Scientist: The binder covers a stretch of exposed strand and neighbouring loops on a DUF5085 family protein, possibly a single domain of it. The binder is a 70-residue minibinder.

Target: MGDYGSQINESSLLLFNVLSRTEVIEKELWLERTEELKMMAIRHSLYPMGPLVMTMEQIPEDESKTRFTFYLPLNGKYHPDPEDGCSFLPALTLEHTLSVRHHEEGKPFSASYEEMECYAREHHLSVKKPVYHVMIPVYGDYFAEIHMPVG

Starting binder: SKLSLKEQIEKLVKEVQEASEKYGYNIYEPIEVKVAGLLVKVYPSGPGPMSEERLEKLRELLRKIIEKYQ

Folding the sequences together gives this model.
């Protein structure tokens, strides 16, 4: 199916049995670190049961680093060891978001955020943080389905 | 009696999750349902992997669940 253009939807997003980890790393390392998170689940006899979801926050004191929170839905309950630096969430629930598929390679996420903020103003919705990115693999790359929480 | 939007979503999510736990599920295709204009996207969790027979039963059950909200 061809892409008929990006449309902003009002959405809900629900994930279950979510392994979560927050890391402050160089932006380019996100894929490697999420693969490590998947391997950690596998070593506990679990496996991913949906797409990785992530948030990104700038670190004002260190522009080379990004604070990522990764959310990996699993097929069952994960019991983290204290030393793993992980949390387990029975569910991640975003009850009301604006969502859009960010297809364009080389286009910064900020372009999509601006469109969504404009939509929010037109529809009298208050934008909330953080912004969630559902990372969907597509033949050797990823696209993001962006979820901007609103109220 | 009428359910609020939140209650409708919670009921849908519960039904989808129960179906997924019984029959397993694939990992990259959400269940998408419009509920009162809101596009609800659910990634259920269940005991994979599953046989083709179980997948077909899951598809049938999910179709019936979705029809309640169309």
């Amino acid at each position: 199916m061809g892409d008929y253009g990006s449309q902003i939807n009002e959405s809900s997003l629900l994930l279950f049995n979510v392994l979560s980890r927050t890391e402050v790393i160089e932006k380019e390392l996100w894929l490697e670190r999420t693969e490590e998170l998947k391997m950690m689940a596998i070593r506990h006899s679990l496996y991913p049961m949906g797409p990785l979801v992530m948030t990104m926050e700038q670190i004002p004191e260190d522009e080379s680093k990004t604070r990522f929170t990764f959310y990996l839905p699993l097929n069952g309950k994960y019991h983290p060891d204290p030393e793993d630096g992980c949390s387990f969430l029975p569910a991640l629930t975003l009850e009301h978001t604006l969502s859009v598929r960010h297809h364009e390679e080389g286009k910064p996420f900020s372009a999509s955020y601006e469109e969504m903020e404009c939509y929010a103003r037109e529809h009298h919705l208050s934008v909330k943080k953080p912004v969630y990115h559902v990372m969907i693999p597509v033949y050797g790359d990823y696209f993001a389905e962006i979820h901007m929480p609103v109220g | 009696s009428k359910l609020s939007l939140k209650e409708q979503i919670e009921k849908l999510v519960k039904e989808v999750q129960e179906a997924s736990e019984k029959y397993g599920y694939n990992i990259y295709e959400p269940i998408e349902v419009k509920v009162a204009g809101l596009l609800v996207k659910v990634y259920p969790s269940g005991p994979g992997p599953m046989s083709e027979e179980r997948l077909e039963k899951l598809r049938e059950l999910l179709r019936k669940i979705i029809e309640k909200y169309q």

How do they meet?

Colleague: The binder's second strand pairs with target E10, S12 and L14 through backbone hydrogen bonds, while a binder loop lies against target M49, G50 and P51. All structures and outcomes here are computed, with no experiment behind them.

Scientist: With the starting design as the reference, what about Q17M with Y28M? Helical Q17 touches target F16, and loop residue Y28 rests on target G50, P51 and P137.

Colleague: The variant ranks about level, so the reference stays. M17 still meets target F16. M28 trades the two target prolines for M49 and keeps G50, perhaps an even exchange.

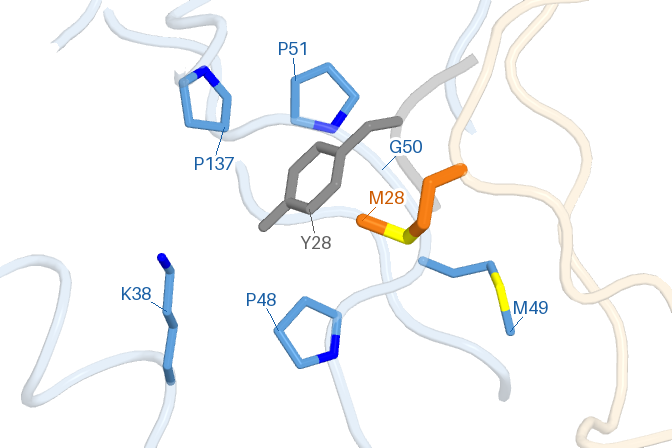
Binder Y28M near target M49, G50, P51 and P137, with the old side chain gray, the new one orange and target residues blue. These views use one predicted model apiece and draw its polar contacts as dashes; the description keeps to bonds found in a majority of the models.

Scientist: And P44V? This loop proline only grazes target F16 and M49.

Colleague: It ranks far lower, with no reliable binding pose. Proline restricts the backbone, so its job may be to shape the loop leaving the paired strand.

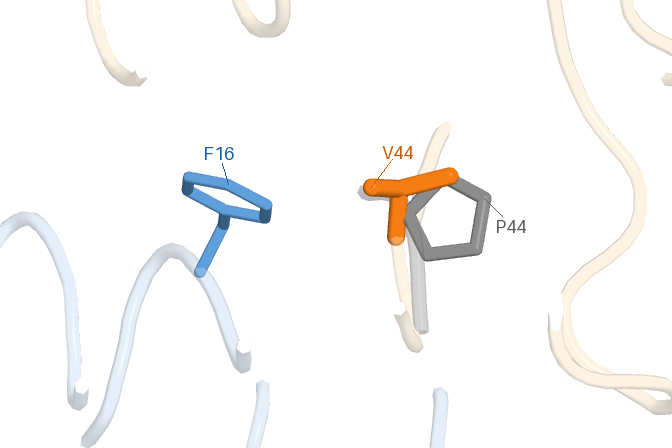
Binder P44V beside target F16.

Scientist: What of I9K with I27V? Helical I9 brushes target S12 and L14. Loop residue I27 contacts target M49 and makes a backbone hydrogen bond to G50.

Colleague: The pair underperforms in silico. K9 gains a salt bridge to target E95, but V27 keeps only a contact with G50. Weaker loop packing or a charge in place of a hydrophobic helix residue could be responsible.

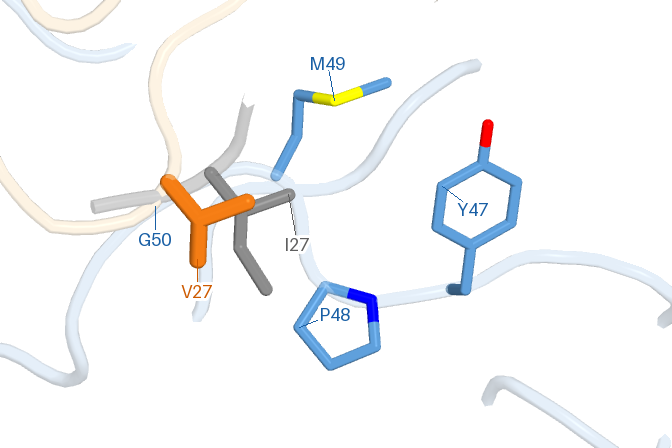
Binder I27V near target M49 and G50.

Scientist: How about V42W? The valine, on the paired strand, makes slight contact with target L14 and F16.

Colleague: It falls far behind in the prediction and has no dependable pose. Tryptophan may be too bulky to fit there.

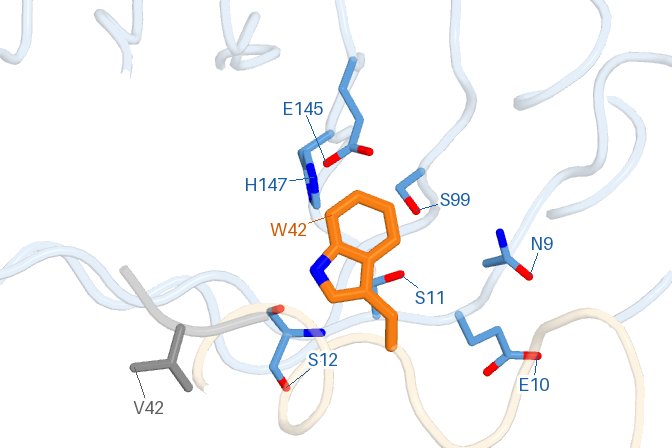
Binder V42W with target N9 to S12, E145 and H147.

Scientist: What does K41N do? K41 bonds to the backbone of target S12 and L14, and forms a salt bridge with E145.

Colleague: It ranks lower. Asparagine keeps the strand pairing, adds a hydrogen bond to target S12 and touches L13, but the salt bridge disappears. Binder E32 also sits near target E145, so the lysine's positive charge probably helps.

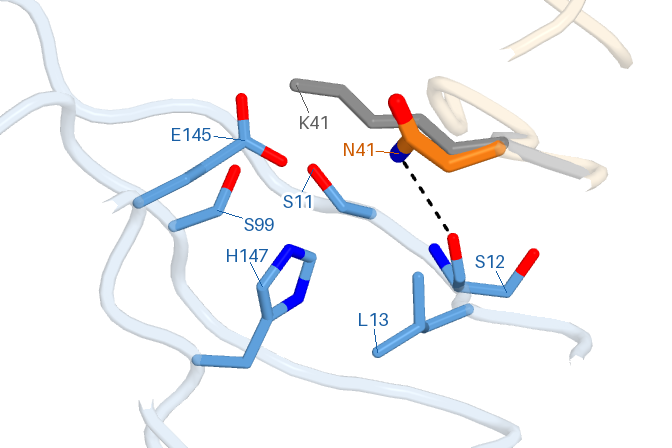
Binder K41N near target S12, L13 and E145.

Scientist: And G48I, at a loop glycine that just skims target M49?

Colleague: The ranking is essentially unchanged, and the reference stands. Isoleucine reaches target Y47, a contact that seems to add little.

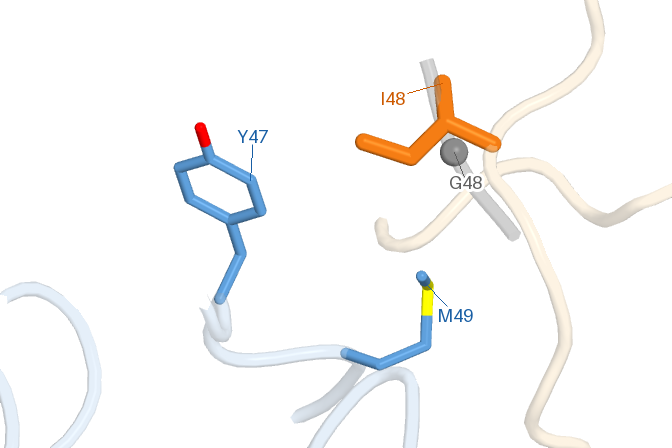
Binder G48I beside target Y47 and M49.

Scientist: What about V40Q? This strand valine sits against target S12.

Colleague: It underperforms badly in silico, without a credible pose. Valine favors strand conformations, and a longer, polar side chain may fit this spot poorly.

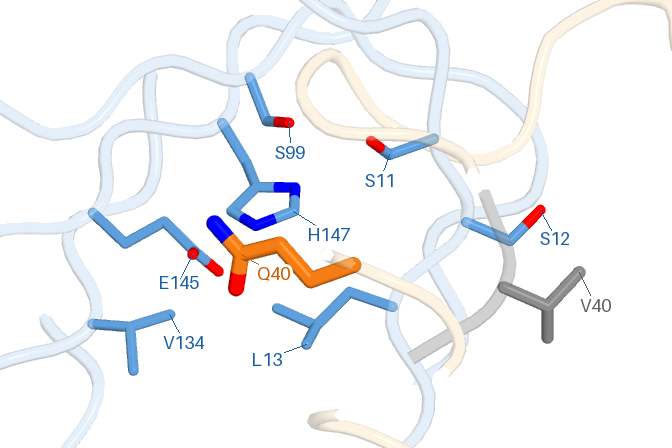
Binder V40Q with target S11, S12 and L13.

Scientist: Suppose L38I comes with G48K? Strand residue L38 lies on target E10 and S11, and G48 is that same loop glycine.

Colleague: The variant comes out ahead in the prediction and becomes the reference. I38 keeps both contacts, and K48 reaches target Y47. Isoleucine's branching near the backbone may steady the strand, but neither mutation can be credited alone.

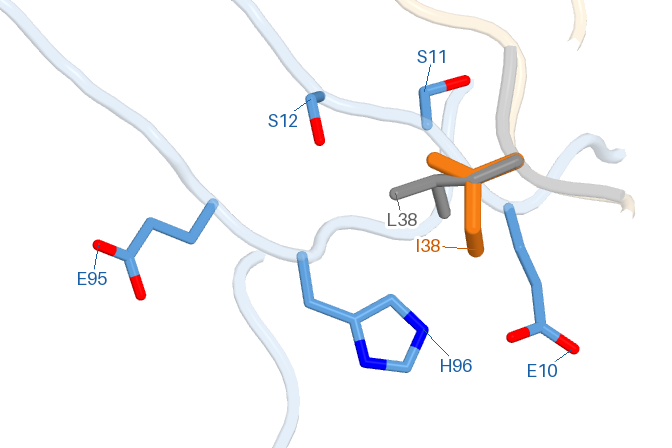
Binder L38I near target E10, S11 and S12.

Scientist: How does K41N fare on this reference? The lysine still bridges to target E145, though it also lies near the positive target R101.

Colleague: Again it ranks lower. Asparagine makes the same bonds as before and touches target L13. The salt bridge apparently outweighs any repulsion from target R101.

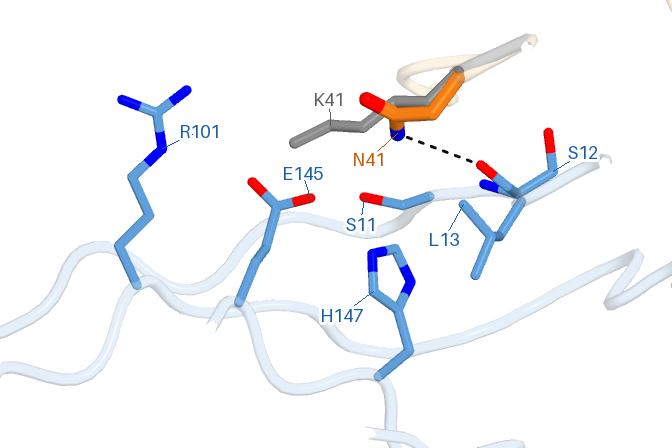
Binder K41N among target S12, L13, R101 and E145.

Scientist: And I38Y, replacing the isoleucine on target E10 and S11?

Colleague: That comes out far behind in the prediction. Tyrosine contacts and hydrogen bonds to target H96, but leaves E10 and S11. Staying against the target strand seems to matter more.

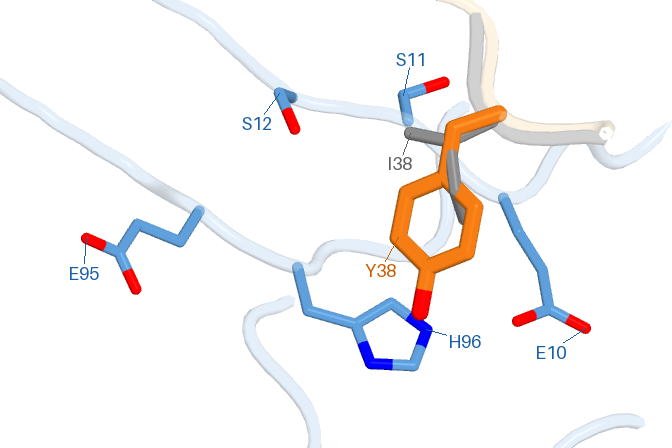
Binder I38Y near target E10, S11 and H96.

Scientist: What about Y43L? This strand tyrosine nestles against target L13, L15 and P51, with a backbone bond to L14.

Colleague: It ranks much lower and has no trustworthy pose. Leucine is hydrophobic too, but may lack the reach to span the target's strand and loop.

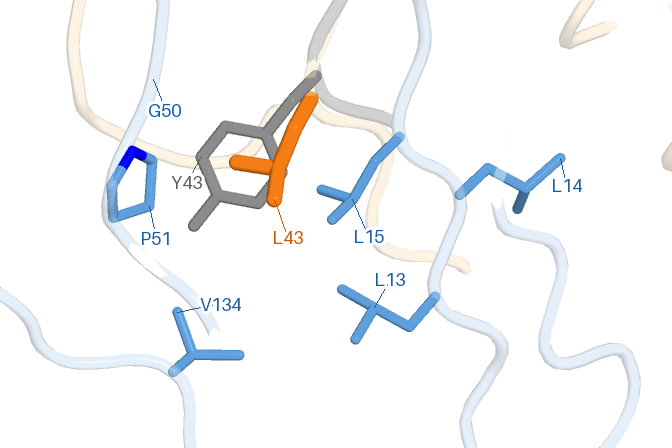
Binder Y43L near target L13, L15 and P51.

Scientist: What if V40L, at the valine on target S12, accompanies Y43R at that same tyrosine?

Colleague: The pair trails far behind in the prediction, with no settled pose. Arginine brings charge to a nonpolar patch, and leucine changes the shape at binder position 40. Either could be the cause.

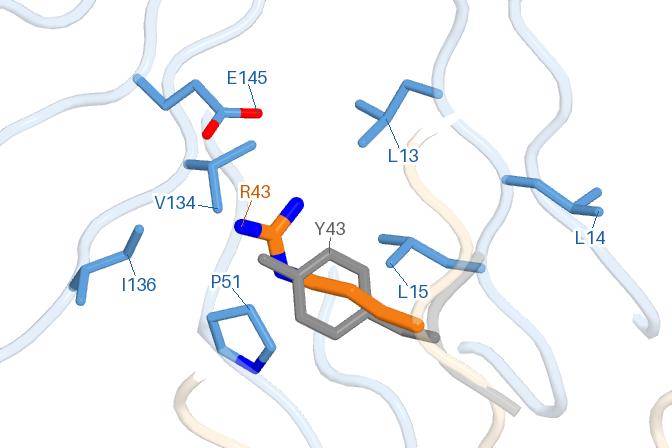
Binder Y43R near target L13, L15, P51 and E145.

Scientist: And Y43E alone, at the tyrosine covering target L13, L15 and P51?

Colleague: It ranks far lower, also without a reliable pose. Burying a carboxylate against those residues is probably costly.

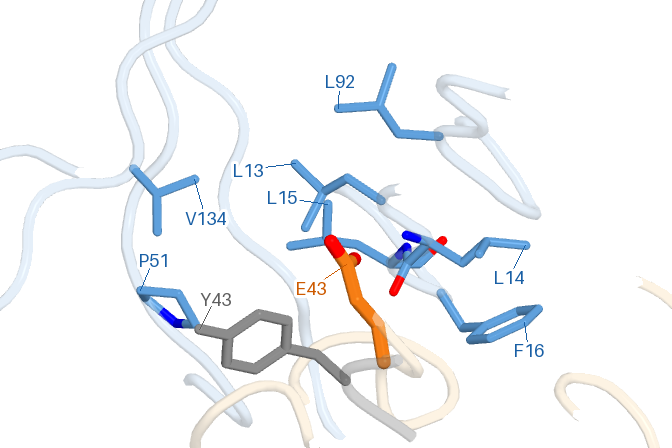
Binder Y43E with target L13, L15 and P51.

Scientist: How about Y25L with Y43Q? Loop residue Y25 leans on target M49, and Y43 covers that same nonpolar patch.

Colleague: This variant outperforms the reference by a wide margin in silico and replaces it. L25 still touches target M49. Q43 keeps the backbone bond to target L14, contacts L15, M49 and G50, and hydrogen bonds to M49's backbone. Being neutral and able to bond to the loop may make glutamine acceptable, though this pair cannot show which mutation helps.

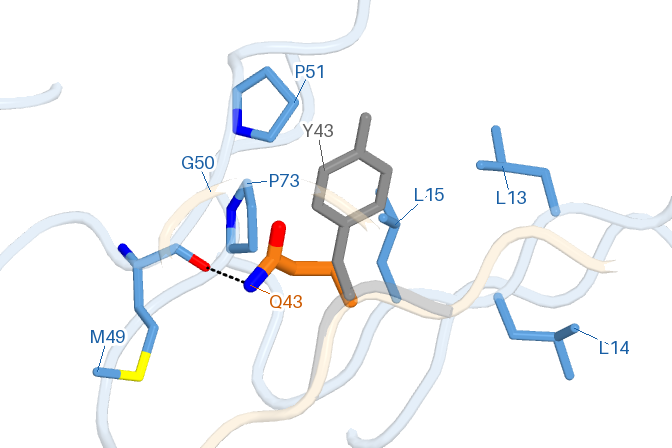
Binder Y43Q near target L15, M49, G50 and P51.

Scientist: Then L39E with K48G? Strand residue L39 touches target N9 and pairs with E10 and S12, while K48 rests on target Y47.

Colleague: The variant ranks far lower, with no convincing pose. Glutamate could weaken the strand or be repelled by target E10, but losing the lysine may also contribute.

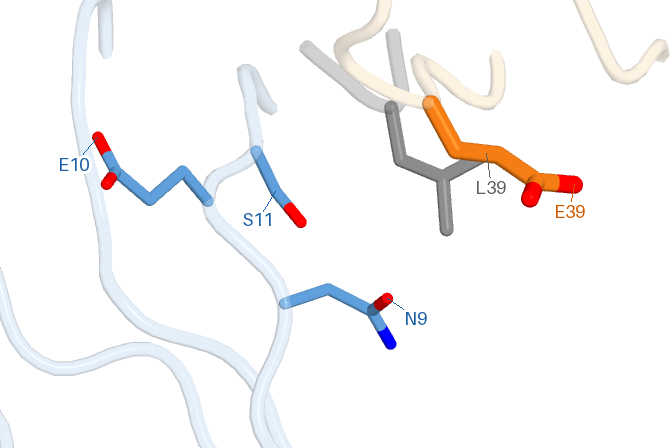
Binder L39E with target N9, E10 and S11.

Scientist: What does Q43Y do, with L25 kept? The glutamine currently touches target L15, M49 and G50 and bonds to the L14 and M49 backbones.

Colleague: It ranks higher and becomes the reference. The pose shifts, tyrosine regains target L13 and P51, and binder Y23 now contacts and hydrogen bonds to target M49, although binder K6 loses its bridge to target E95. The ring probably covers the patch better. This also isolates Y25L as the source of the earlier gain, perhaps because a smaller side chain lets the binder settle around target M49.

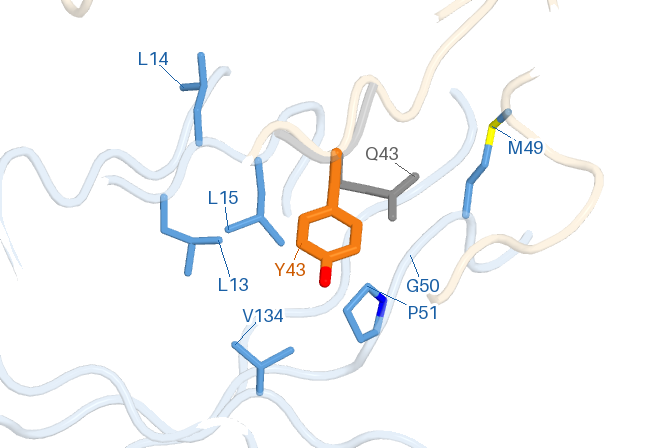
Binder Q43Y near target L13, L15, M49 and P51.

Scientist: And V40L with R54D? V40 sits on target S12, and R54, in the second helix, lies against target F16.

Colleague: It underperforms severely in silico, with no dependable pose. Aspartate is probably too short to cover target F16. V40L appears in both poorly ranked pairs, which makes it suspect without proving its role.

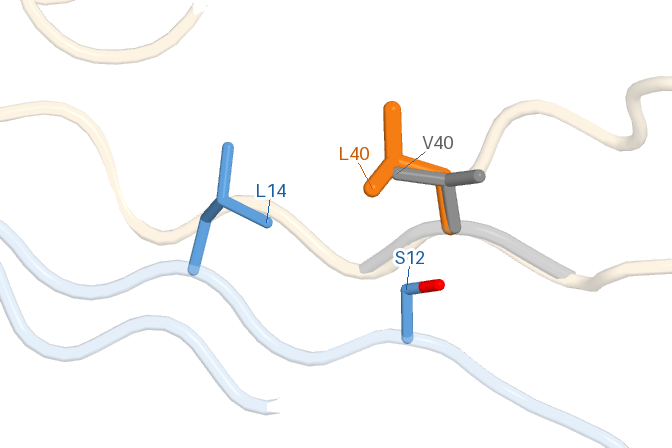
Binder V40L beside target S12 and L14.

Scientist: What of G46I with R54Y? Loop residue G46 lightly touches target N17, M49, L74 and N75, and R54 again lies on target F16.

Colleague: They come out far behind in the prediction. I46 meets target M49 and Y54 keeps F16, but binder Y23 loses M49, and binder S45 loses its bond to target F16's backbone. The loop may need glycine's flexibility, though the two effects cannot be separated.

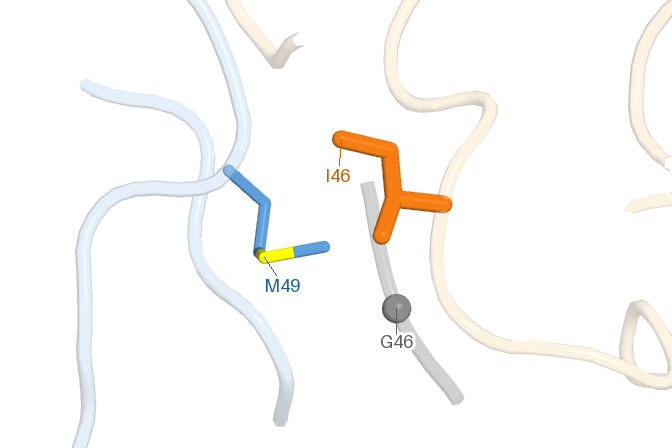
Binder G46I beside target M49.

Scientist: And I27Y with K41L? I27 rests on target M49 and G50, and K41 pairs with the target strand and bridges to E145.

Colleague: The variant ranks far lower. The pose shifts, Y27 hardly reaches target M49, and binder Y23 loses it. L41 keeps the backbone bonds but has no salt bridge. That fits the K41N results, and tyrosine may also crowd the loop.

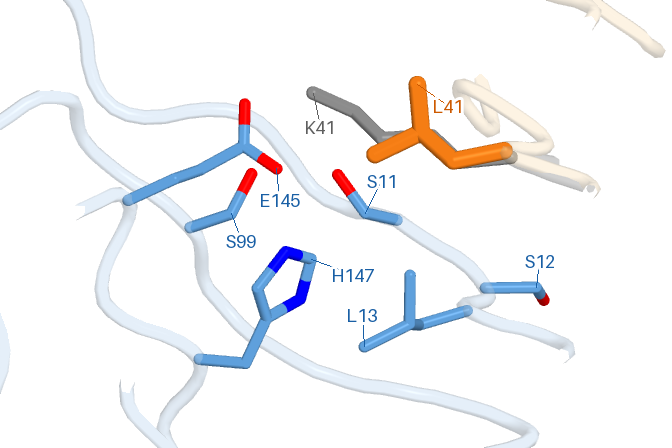
Binder K41L near target S12, L13 and E145.

Scientist: Which design is best overall?

Colleague: The one carrying Y25L, L38I and G48K, with tyrosine back at position 43. It ranks far higher than the start, and its interface is confidently predicted.

Final binder: SKLSLKEQIEKLVKEVQEASEKYGLNIYEPIEVKVAGILVKVYPSGPKPMSEERLEKLRELLRKIIEKYQ

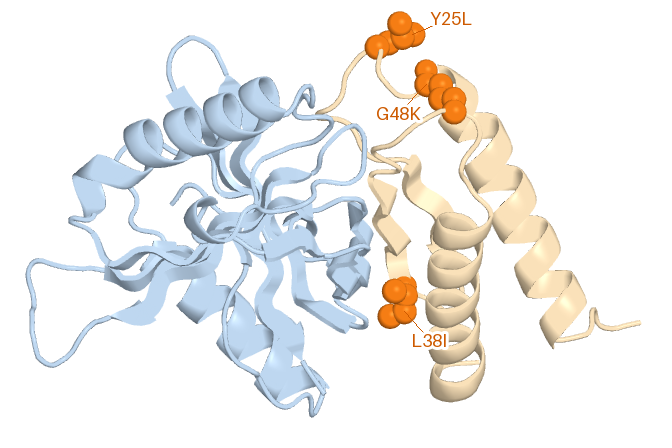
The final complex, with the target pale blue, the binder pale orange and side chains that differ from the start as orange spheres.

Scientist: So what does this target want from a binder?

Colleague: The predictions favor a binder strand paired with target E10, S12 and L14. Along it, they favor compact hydrophobic side chains, as in I38, L39, V40 and V42, a positive K41 facing target E145, and an aromatic Y43 over target L13, L15 and P51.

Around target M49 to P51, the preferred binder has Y23, I27 and Y28 making contact, with leucine rather than tyrosine at 25. It keeps P44 and G46 in the loop after the strand. Its second helix covers target F16 and L14 with residues including R54 and L58, and forms salt bridges to target K77 and E95.

The predictions argue against bulky rings at binder positions 38 and 42, longer side chains at 40, losing the charge at 41, replacing P44, and leucine or a charge at 43. A new contact alone is no sign of stronger predicted binding, especially when it costs an existing one.